# Antibody Fv variants against a DUF3088 domain-containing protein

The target was a DUF3088 domain-containing protein from Pseudodesulfovibrio.

Target sequence: MKDILFLLRGDFTKDTIGPFYCPDCIALEGILSYFPELREKINVVYVDYDQPRKALVDVLGEENQSCPALVLANPAQAGGLGITVKKSQFRSFLDDQKDILHYLHQIHGTSRAAS

Starting Fv, numbered sequentially along each chain: VH: DVQLQESGPSLVKPSQTLSLTCSVTGDAGSIPLGSWIRKFPGNRLEYMGYVLLELITDYNPSLKSRISITRDTSKNQYYLDLNSVTTEDTATYYCANINLGYWGQGTLVTVSA VL: DIVLTQSPATLSVTPGNSVSLSCRASQSIDTDLHWYQQKSHESPRLLIKYASKLESGIPSRFSGSGSGTDFTLSINSVETEDFGMYFCQQTRSQMFTFGGGTKLEIK

Backbone model:
Amino acid sequence: MKDILFLLRGDFTKDTIGPFYCPDCIALEGILSYFPELREKINVVYVDYDQPRKALVDVLGEENQSCPALVLANPAQAGGLGITVKKSQFRSFLDDQKDILHYLHQIHGTSRAAS
Amino acid sequence: DVQLQESGPSLVKPSQTLSLTCSVTGDAGSIPLGSWIRKFPGNRLEYMGYVLLELITDYNPSLKSRISITRDTSKNQYYLDLNSVTTEDTATYYCANINLGYWGQGTLVTVSA
Amino acid sequence: DIVLTQSPATLSVTPGNSVSLSCRASQSIDTDLHWYQQKSHESPRLLIKYASKLESGIPSRFSGSGSGTDFTLSINSVETEDFGMYFCQQTRSQMFTFGGGTKLEIK
């Protein structure tokens, strides 16, 4: 079983104004661009901006529709990393962009952000 | 409310492909995570895997070489194909969305010569 | 794989008595264990989620406890409608696994 990374599809509108992109998701897109083999190790799912975000609702519930979100296939691997693991709908997930980047670095060997 | 209904043959011969359909009806049908679970004689349950959207799949490793779960969003259906069946694949097959607590009624498939 | 071992395989009880069903995990699963009831010719019904959280609509005579590797489903004052199969399920891993079940039957 693979992790599922939910990202907002780029180029969306808010209240008929736009186009916009998701600032927190763009860092994950950059990592996927630099480490394309990561797409073979995790499942990447793009959702549109407007709620309800049905794929997220179906997996994590109506209260957990933020992006980015990483649904963990094996949440034990997040133990001891100092990251917050949330639970909903029988799934464990990360919803903080920095936590997701840290997890990918530790588990899949992607680079970490320079300070 | 969402309702799930399994359909397909009740008898399949060894070495053939078992093919089942899950039809999803009711409220607008969320983009489903479609799962298959089977219950063997003797009451053992086995999670088989899922499809999310039409392209994202993940399968029980014990079945990975034989299983395919697919979805047709236009028909609001998803499917199970299990290749090269043996009598050990005799089970009641459920389609389900475990996350939301929706289970089909189950369909018994017997694999016999 | 995370193996769940349920015991006993069959539990005979007179209605009105209380029972406990055991589920043991092959490794720690925190509280990511859930309990289902399945009656003949029905799909499984969720009773307890996350070891101890009673699902809406489930009678309060059902309760769950445990964490780590040892989990218990308790039924206080068993009623005739409670007979059937009981399964535990873990969701610590997305490779969900189920216990072998306990059959609760009338003595």

All structures were computed models, and all binding outcomes were predicted from them rather than measured.

## The Phe90 patch and the target's strands

The first variant was light Lys49Leu/Phe96His. Light Lys49 had rested against target Phe90, and light Phe96 against target Arg91. The pair was expected to hurt binding greatly and was not kept. Light Leu49 reached target Gln89 as well as Phe90, but light His96 only grazed target Arg91, and heavy Asn99 and light Gln94 each lost a hydrogen bond to the target backbone. Looser packing near Arg91 may have contributed, although neither replacement was tested alone.

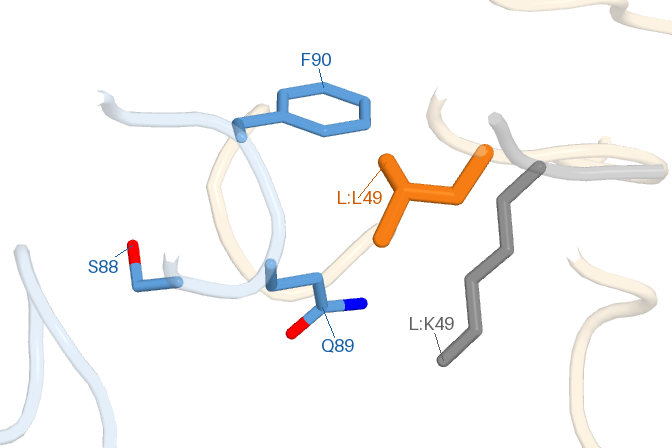
Light Lys49Leu is shown with target Ser88, Gln89 and Phe90, with the old side chain gray, the new one orange and the target blue. Only one of the repeated predictions is pictured each time, with dashes for its possible hydrogen bonds; only those that persist from model to model count as bonds in the text.

In heavy Gly29Ser/Ile56Val, the original glycine had no stable contact, while the isoleucine lay against Asn43 and Val45 on a target strand. This variant was expected to help and became the parent sequence, the base for further changes. The smaller heavy Val56 kept both partners, and heavy Ser29 found no lasting one, so the contacts did not explain the gain.

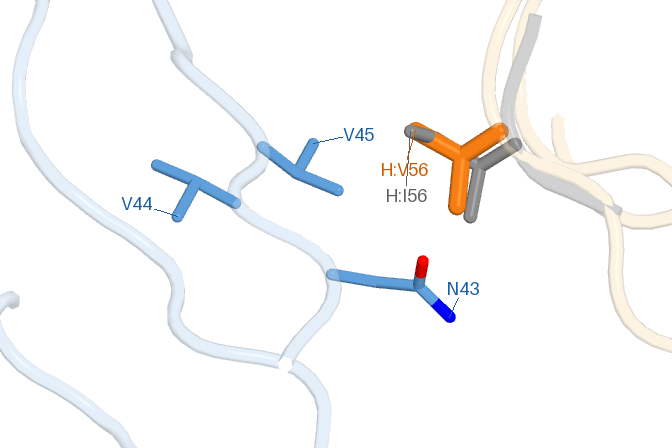
Heavy Ile56Val is shown beside target Asn43, Val44 and Val45.

## The heavy-chain loops near target Asp58 and Phe6

Heavy Ile98Ser replaced a CDR-H3 side chain that had leaned on target Phe90. The replacement was expected to help, and it was carried forward. Heavy Ser98 hydrogen-bonded to both the side chain and backbone of target Asp58, while its own backbone bonded to target Arg91. Heavy Asn97 and Asn99 gave up bonds to these residues, but Asn99 took over the packing against Phe90, and heavy Leu33 gained target Val59. A small hydroxyl side chain probably suited the space beside the carboxylate better than a branched hydrocarbon.

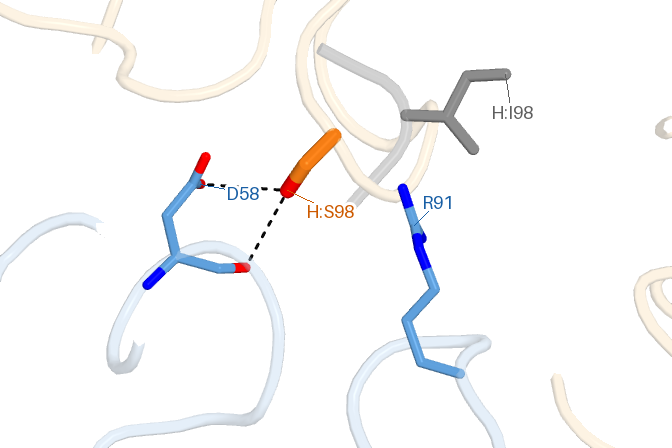
Heavy Ile98Ser is shown with target Asp58 and Arg91, with the old binder superimposed on the new pose.

Heavy Leu52Trp/Ser98Pro altered that hydrogen-bonding serine and a leucine seated against target Ile4 and Phe6. It was expected to hurt severely, and the parent sequence was retained. No reliable binding arrangement emerged, so new contacts could not be assigned. Proline lacks both a hydroxyl and a backbone NH, and tryptophan may have been too bulky; either could have been responsible.

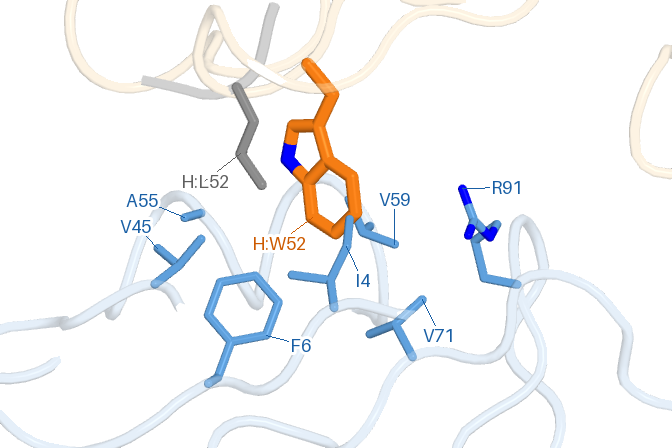
Heavy Leu52Trp is shown among target residues including Ile4, Phe6, Val45 and Val59.

Heavy Val56Asp/Ser98Ala was combined with light Asp30Glu. The old residues had contacted, respectively, target Asn43 and Val45, target Asp58 and Arg91, and target Lys87 through a salt bridge. The combination was expected to hurt greatly and was dropped. The complex could not be modeled with confidence. Plausible costs included a charge beside hydrophobic Val45 and the loss of the serine hydroxyl.

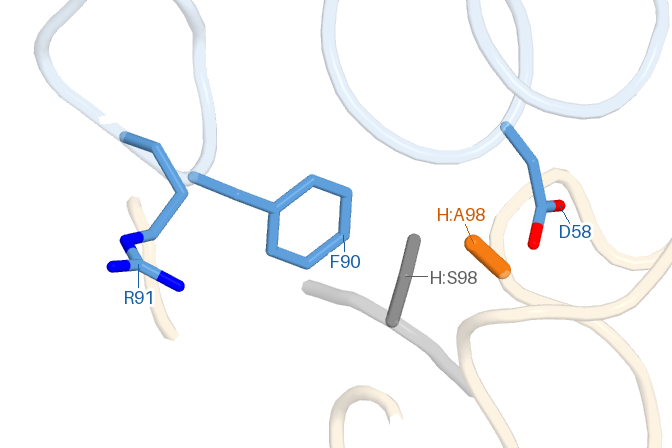
Heavy Ser98Ala is shown with target Asp58, Phe90 and Arg91.

Heavy Leu52Pro with light Asp32Met changed the leucine on target Ile4 and Phe6 and a second aspartate salt-bridged to target Lys87. Expected to hurt substantially, this variant was set aside. The Fv adopted a different pose, in which heavy Pro52 only brushed target Asp58 and light Met32 only brushed target Gln51. Removing a hydrophobic anchor and a charge pair together probably undermined the original arrangement.

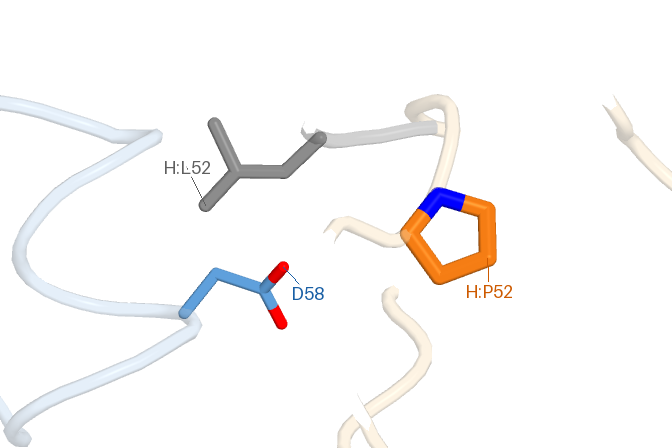
Heavy Leu52Pro is shown near target Asp58, with the old binder superimposed on the new pose.

## CDR-L3 and target residues 73 to 76

Light Ser93His/Phe96Leu involved two residues with marginal contacts in the parent sequence, the serine with target Ala73 and the phenylalanine with target Phe90 and Arg91. The pair was expected to hurt greatly and was not adopted. Light His93 met target Ala76, but light Leu96 had no steady partner, and the unchanged light Gln94 lost its hydrogen bonds to target Ala73 and Arg91. The aromatic ring may have supported the loop, which would also fit the earlier variant containing light Phe96His.

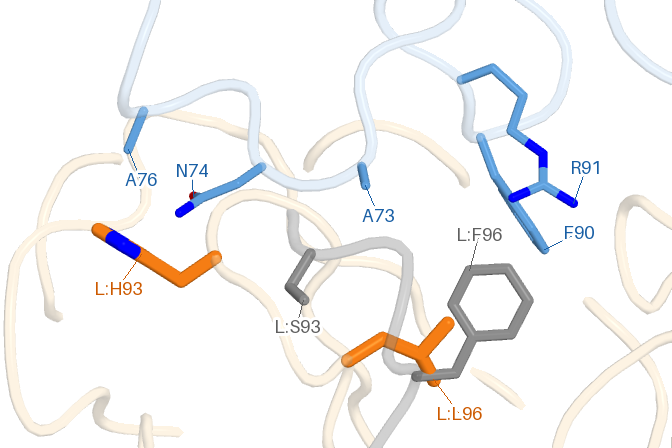
Light Ser93His/Phe96Leu is shown with target Ala73, Asn74, Ala76, Phe90 and Arg91.

Light Asp30Ser/Lys49Arg/Gln94Asn came next. The aspartate had paired with target Lys87, the lysine had touched target Phe90, and the glutamine had hydrogen-bonded to target Ala73, Phe90 and Arg91. Together the replacements were expected to hurt severely, and none was kept. Light Arg49 stayed on Phe90, but the salt bridge disappeared and light Asn94 held only Ala73. Being one methylene shorter, asparagine probably could not reach the other partners, although its share of the loss was not isolated.

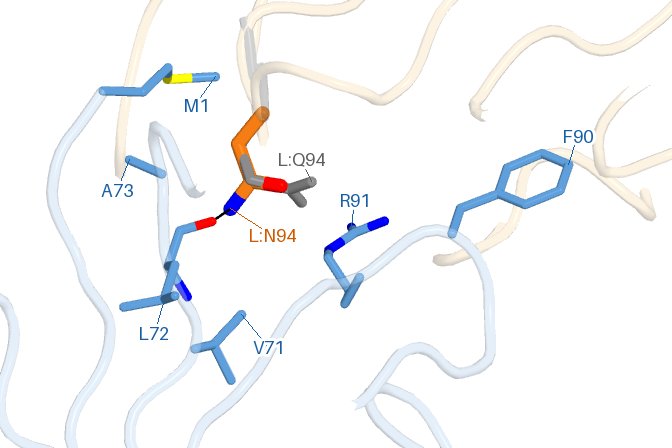
Light Gln94Asn is shown with target residues including Ala73, Phe90 and Arg91.

Heavy Tyr59Phe with light Thr91Ala altered a tyrosine that scarcely reached target Met1 and a threonine pressed against target Phe90. The variant was expected to hurt, so the parent sequence stood. Heavy Phe59 remained peripheral, while light Ala91 barely reached Phe90 and light Lys49 lost contact with it. Thinner packing around that ring was the likelier cause, despite new hydrogen bonds from light Tyr50 to the nearby target backbone.

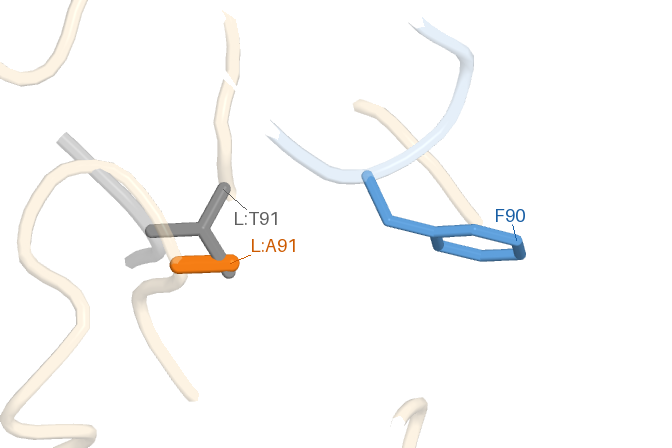
Light Thr91Ala is shown beside target Phe90.

In light Arg92Tyr/Ser93Thr/Met95Leu, the arginine had lain on target Pro75, close to the like charge of target Lys87. The serine had grazed target Ala73, and the methionine had packed against target Met1. This set was expected to help and became the new parent sequence. Light Tyr92 and Leu95 preserved the packing, and light Thr93 gained target Asn74. Elsewhere, heavy Ser29 met target Lys54 and heavy Tyr50 met target Met1. Relief of charge repulsion, with an aromatic ring suited to proline, was a plausible reason, but no single replacement could be credited.

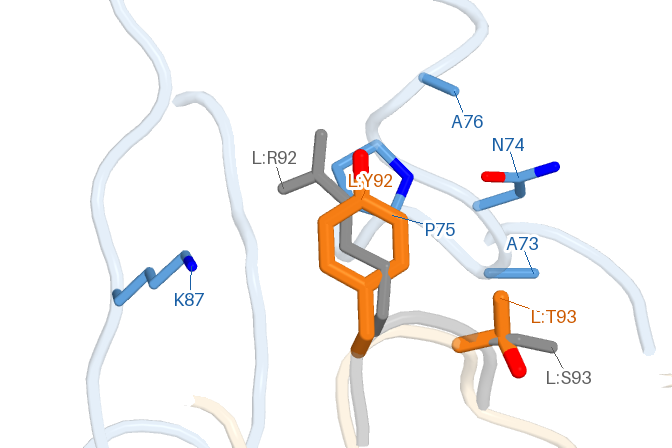
Light Arg92Tyr/Ser93Thr is shown with target Ala73, Asn74, Pro75, Ala76 and Lys87.

## The target's Lys54 to Val59 helix and the surroundings of Phe90

Heavy Leu33Lys was joined by light Asp30Trp/His34Phe. The leucine had touched target Val59 and bonded through its backbone to target Asp58, while the light-chain residues had engaged target Lys87 and Phe90, respectively. The variant was expected to hurt greatly and was discarded. Heavy Lys33 only skimmed Asp58, light Trp30 traded the salt bridge for contact with target Pro75, and light Phe34 had no stable partner. The penalty probably reflected losses at several sites.

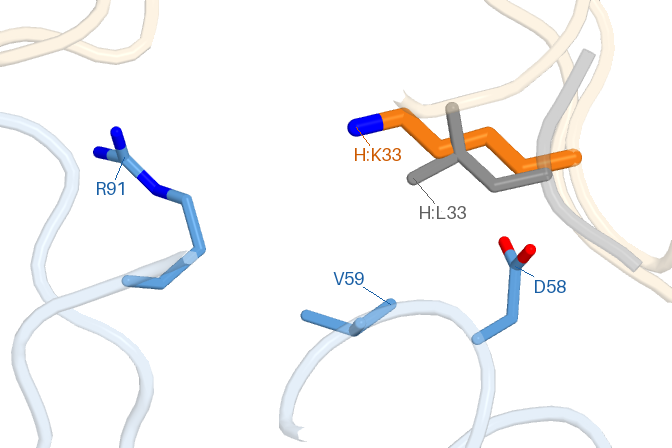
Heavy Leu33Lys is shown with target Asp58, Val59 and Arg91.

Heavy Tyr50Phe/Leu52Tyr/Leu53Thr changed CDR-H2, where Tyr50 had contacted target Met1, Leu52 had covered target Ile4, Phe6 and Val45, and Leu53 had touched target Ala55. These replacements were expected to hurt markedly and were not retained. Heavy Tyr52 left Ile4 but added target Ala55 and Val59, including a hydrogen bond to the Ala55 backbone. Heavy Phe50 and Thr53 made only faint contacts, and heavy Ser29 lost target Lys54. The larger ring may have gained its contacts at its neighbors' expense.

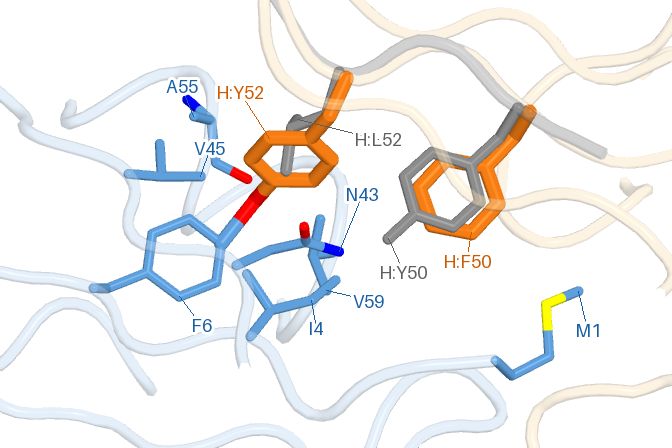
Heavy Tyr50Phe/Leu52Tyr is shown with target residues including Met1, Ile4, Phe6, Ala55 and Val59.

Heavy Ser29Val replaced a serine that had packed against and hydrogen-bonded to target Lys54. It was expected to make little difference, and the parent sequence was unchanged. The valine made no persistent contact, suggesting that the Lys54 interaction contributed little.

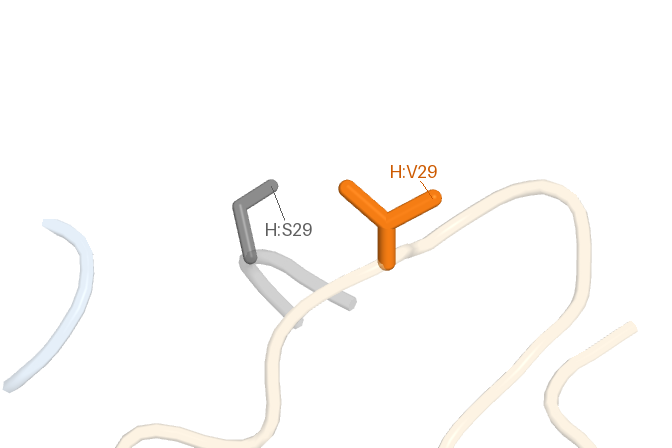
Heavy Ser29Val is shown with the old binder superimposed on the new pose and no target residue near enough to draw.

Heavy Ser30Lys with light His34Lys/Leu95Arg affected a serine at the fringe of target Asp58, a histidine on target Phe90 and a leucine on target Met1. The combination was expected to hurt greatly and was rejected. All three new residues kept the same partners, but hydrogen bonds from heavy Ser29 to target Lys54 and from heavy Asn99 to target Gln89 were lost. Charges placed against hydrophobic Phe90 and Met1 may have paid a desolvation cost even though contact persisted.

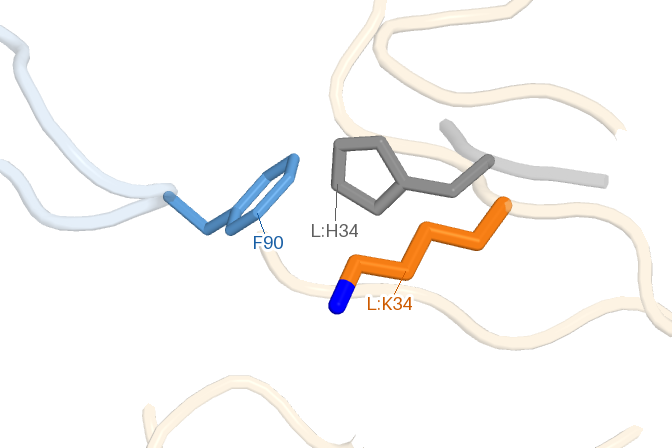
Light His34Lys is shown beside target Phe90.

Heavy Val56Ala/Asn99Leu was paired with light Asp30Ser. The valine had touched target Asn43 and Val45, the asparagine had bonded to target Gln89 and rested on target Phe90, and the aspartate had paired with target Lys87. The variant was expected neither to help nor to hurt appreciably, and it was not carried forward. Heavy Ala56 kept only Asn43, heavy Leu99 lay against Gln89, and light Ser30 hardly reached Lys87. Target Asn43 lost its hydrogen bond with heavy Asp58 but gained bonds with heavy Tyr50 and Thr57. The lost contacts, including the salt bridge, were apparently either dispensable or offset.

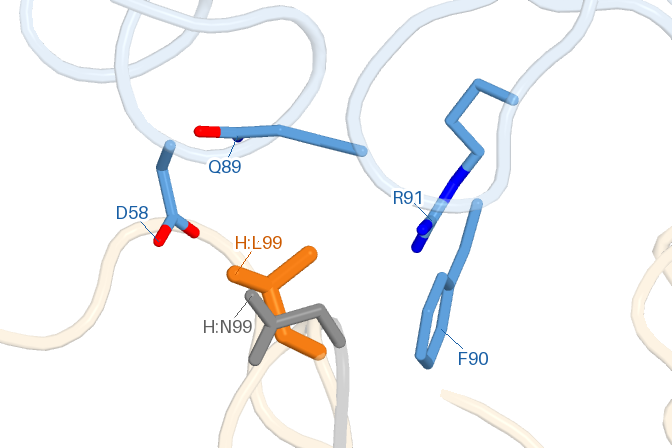
Heavy Asn99Leu is shown with target Asp58, Gln89, Phe90 and Arg91.

Heavy Leu33Asp with light Leu95Trp replaced the leucine at target Asp58 and Val59 and the leucine on target Met1. This pair was expected to hurt severely, leaving the parent sequence in place. Heavy Asp33 retained only a glancing contact with Asp58, and light Trp95 had no steady partner. Repulsion between the carboxylates or a poor fit of the indole may have contributed. Because the variant with lysine at heavy position 33 also fared poorly, loss of the leucine's contacts could have been a shared cause.

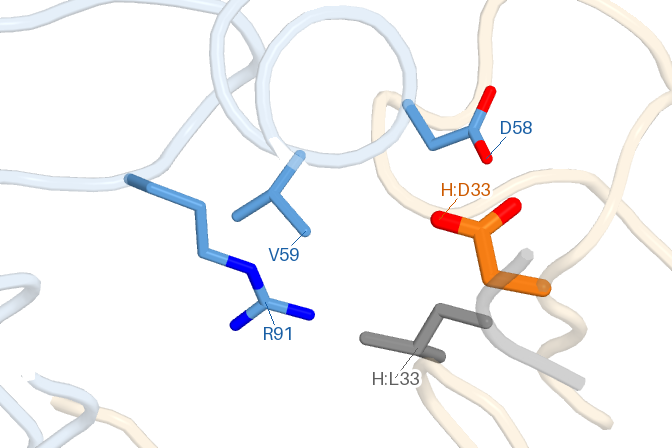
Heavy Leu33Asp is shown with target Asp58, Val59 and Arg91.

## The interface as a whole

The best design carried heavy Gly29Ser/Ile56Val/Ile98Ser and light Arg92Tyr/Ser93Thr/Met95Leu. Together these replacements were expected to help binding greatly relative to the starting Fv, and the interface was modeled with confidence.

Final Fv: VH: DVQLQESGPSLVKPSQTLSLTCSVTGDASSIPLGSWIRKFPGNRLEYMGYVLLELVTDYNPSLKSRISITRDTSKNQYYLDLNSVTTEDTATYYCANSNLGYWGQGTLVTVSA VL: DIVLTQSPATLSVTPGNSVSLSCRASQSIDTDLHWYQQKSHESPRLLIKYASKLESGIPSRFSGSGSGTDFTLSINSVETEDFGMYFCQQTYTQLFTFGGGTKLEIK

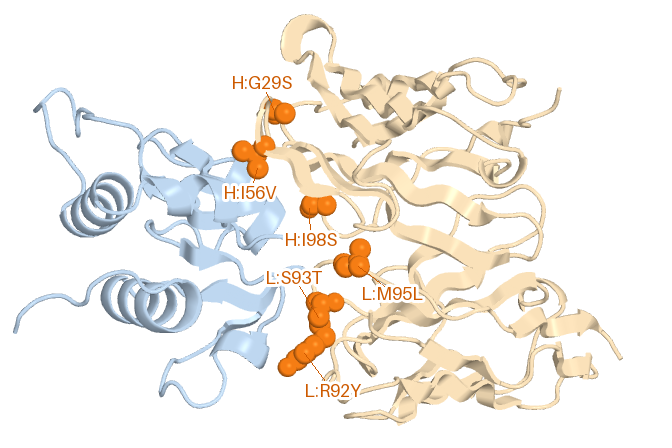
The final complex is shown with the target pale blue, the binder pale orange and the side chains that differ from the start as orange spheres.

The predictions favored a small hydrogen-bonding residue at heavy position 98, facing target Asp58 and Arg91; serine there was the only gain traced to a single replacement. The other preferences were inferred from combined changes. Moderately sized aliphatic residues suited the hydrophobic sites, with heavy Leu33 on target Val59, heavy Leu52 on target Ile4, Phe6 and Val45, heavy Val56 on target Val45, and light Leu95 on target Met1. The favored designs enclosed target Phe90 with light His34, Lys49, Tyr50 and Thr91, and kept both the reach of light Gln94 and the ring of light Phe96. Near target Lys87, the best design kept acidic light Asp32 and placed neutral light Tyr92 on target Pro75.

Heavy positions 29 and 99 and light position 30 appeared more tolerant. The predictions disfavored variants that put charges at heavy positions 33 and 56 or light positions 34 and 95, proline at heavy positions 52 and 98, large aromatic rings at heavy position 52 or light position 95, or shorter side chains at light positions 91 and 94.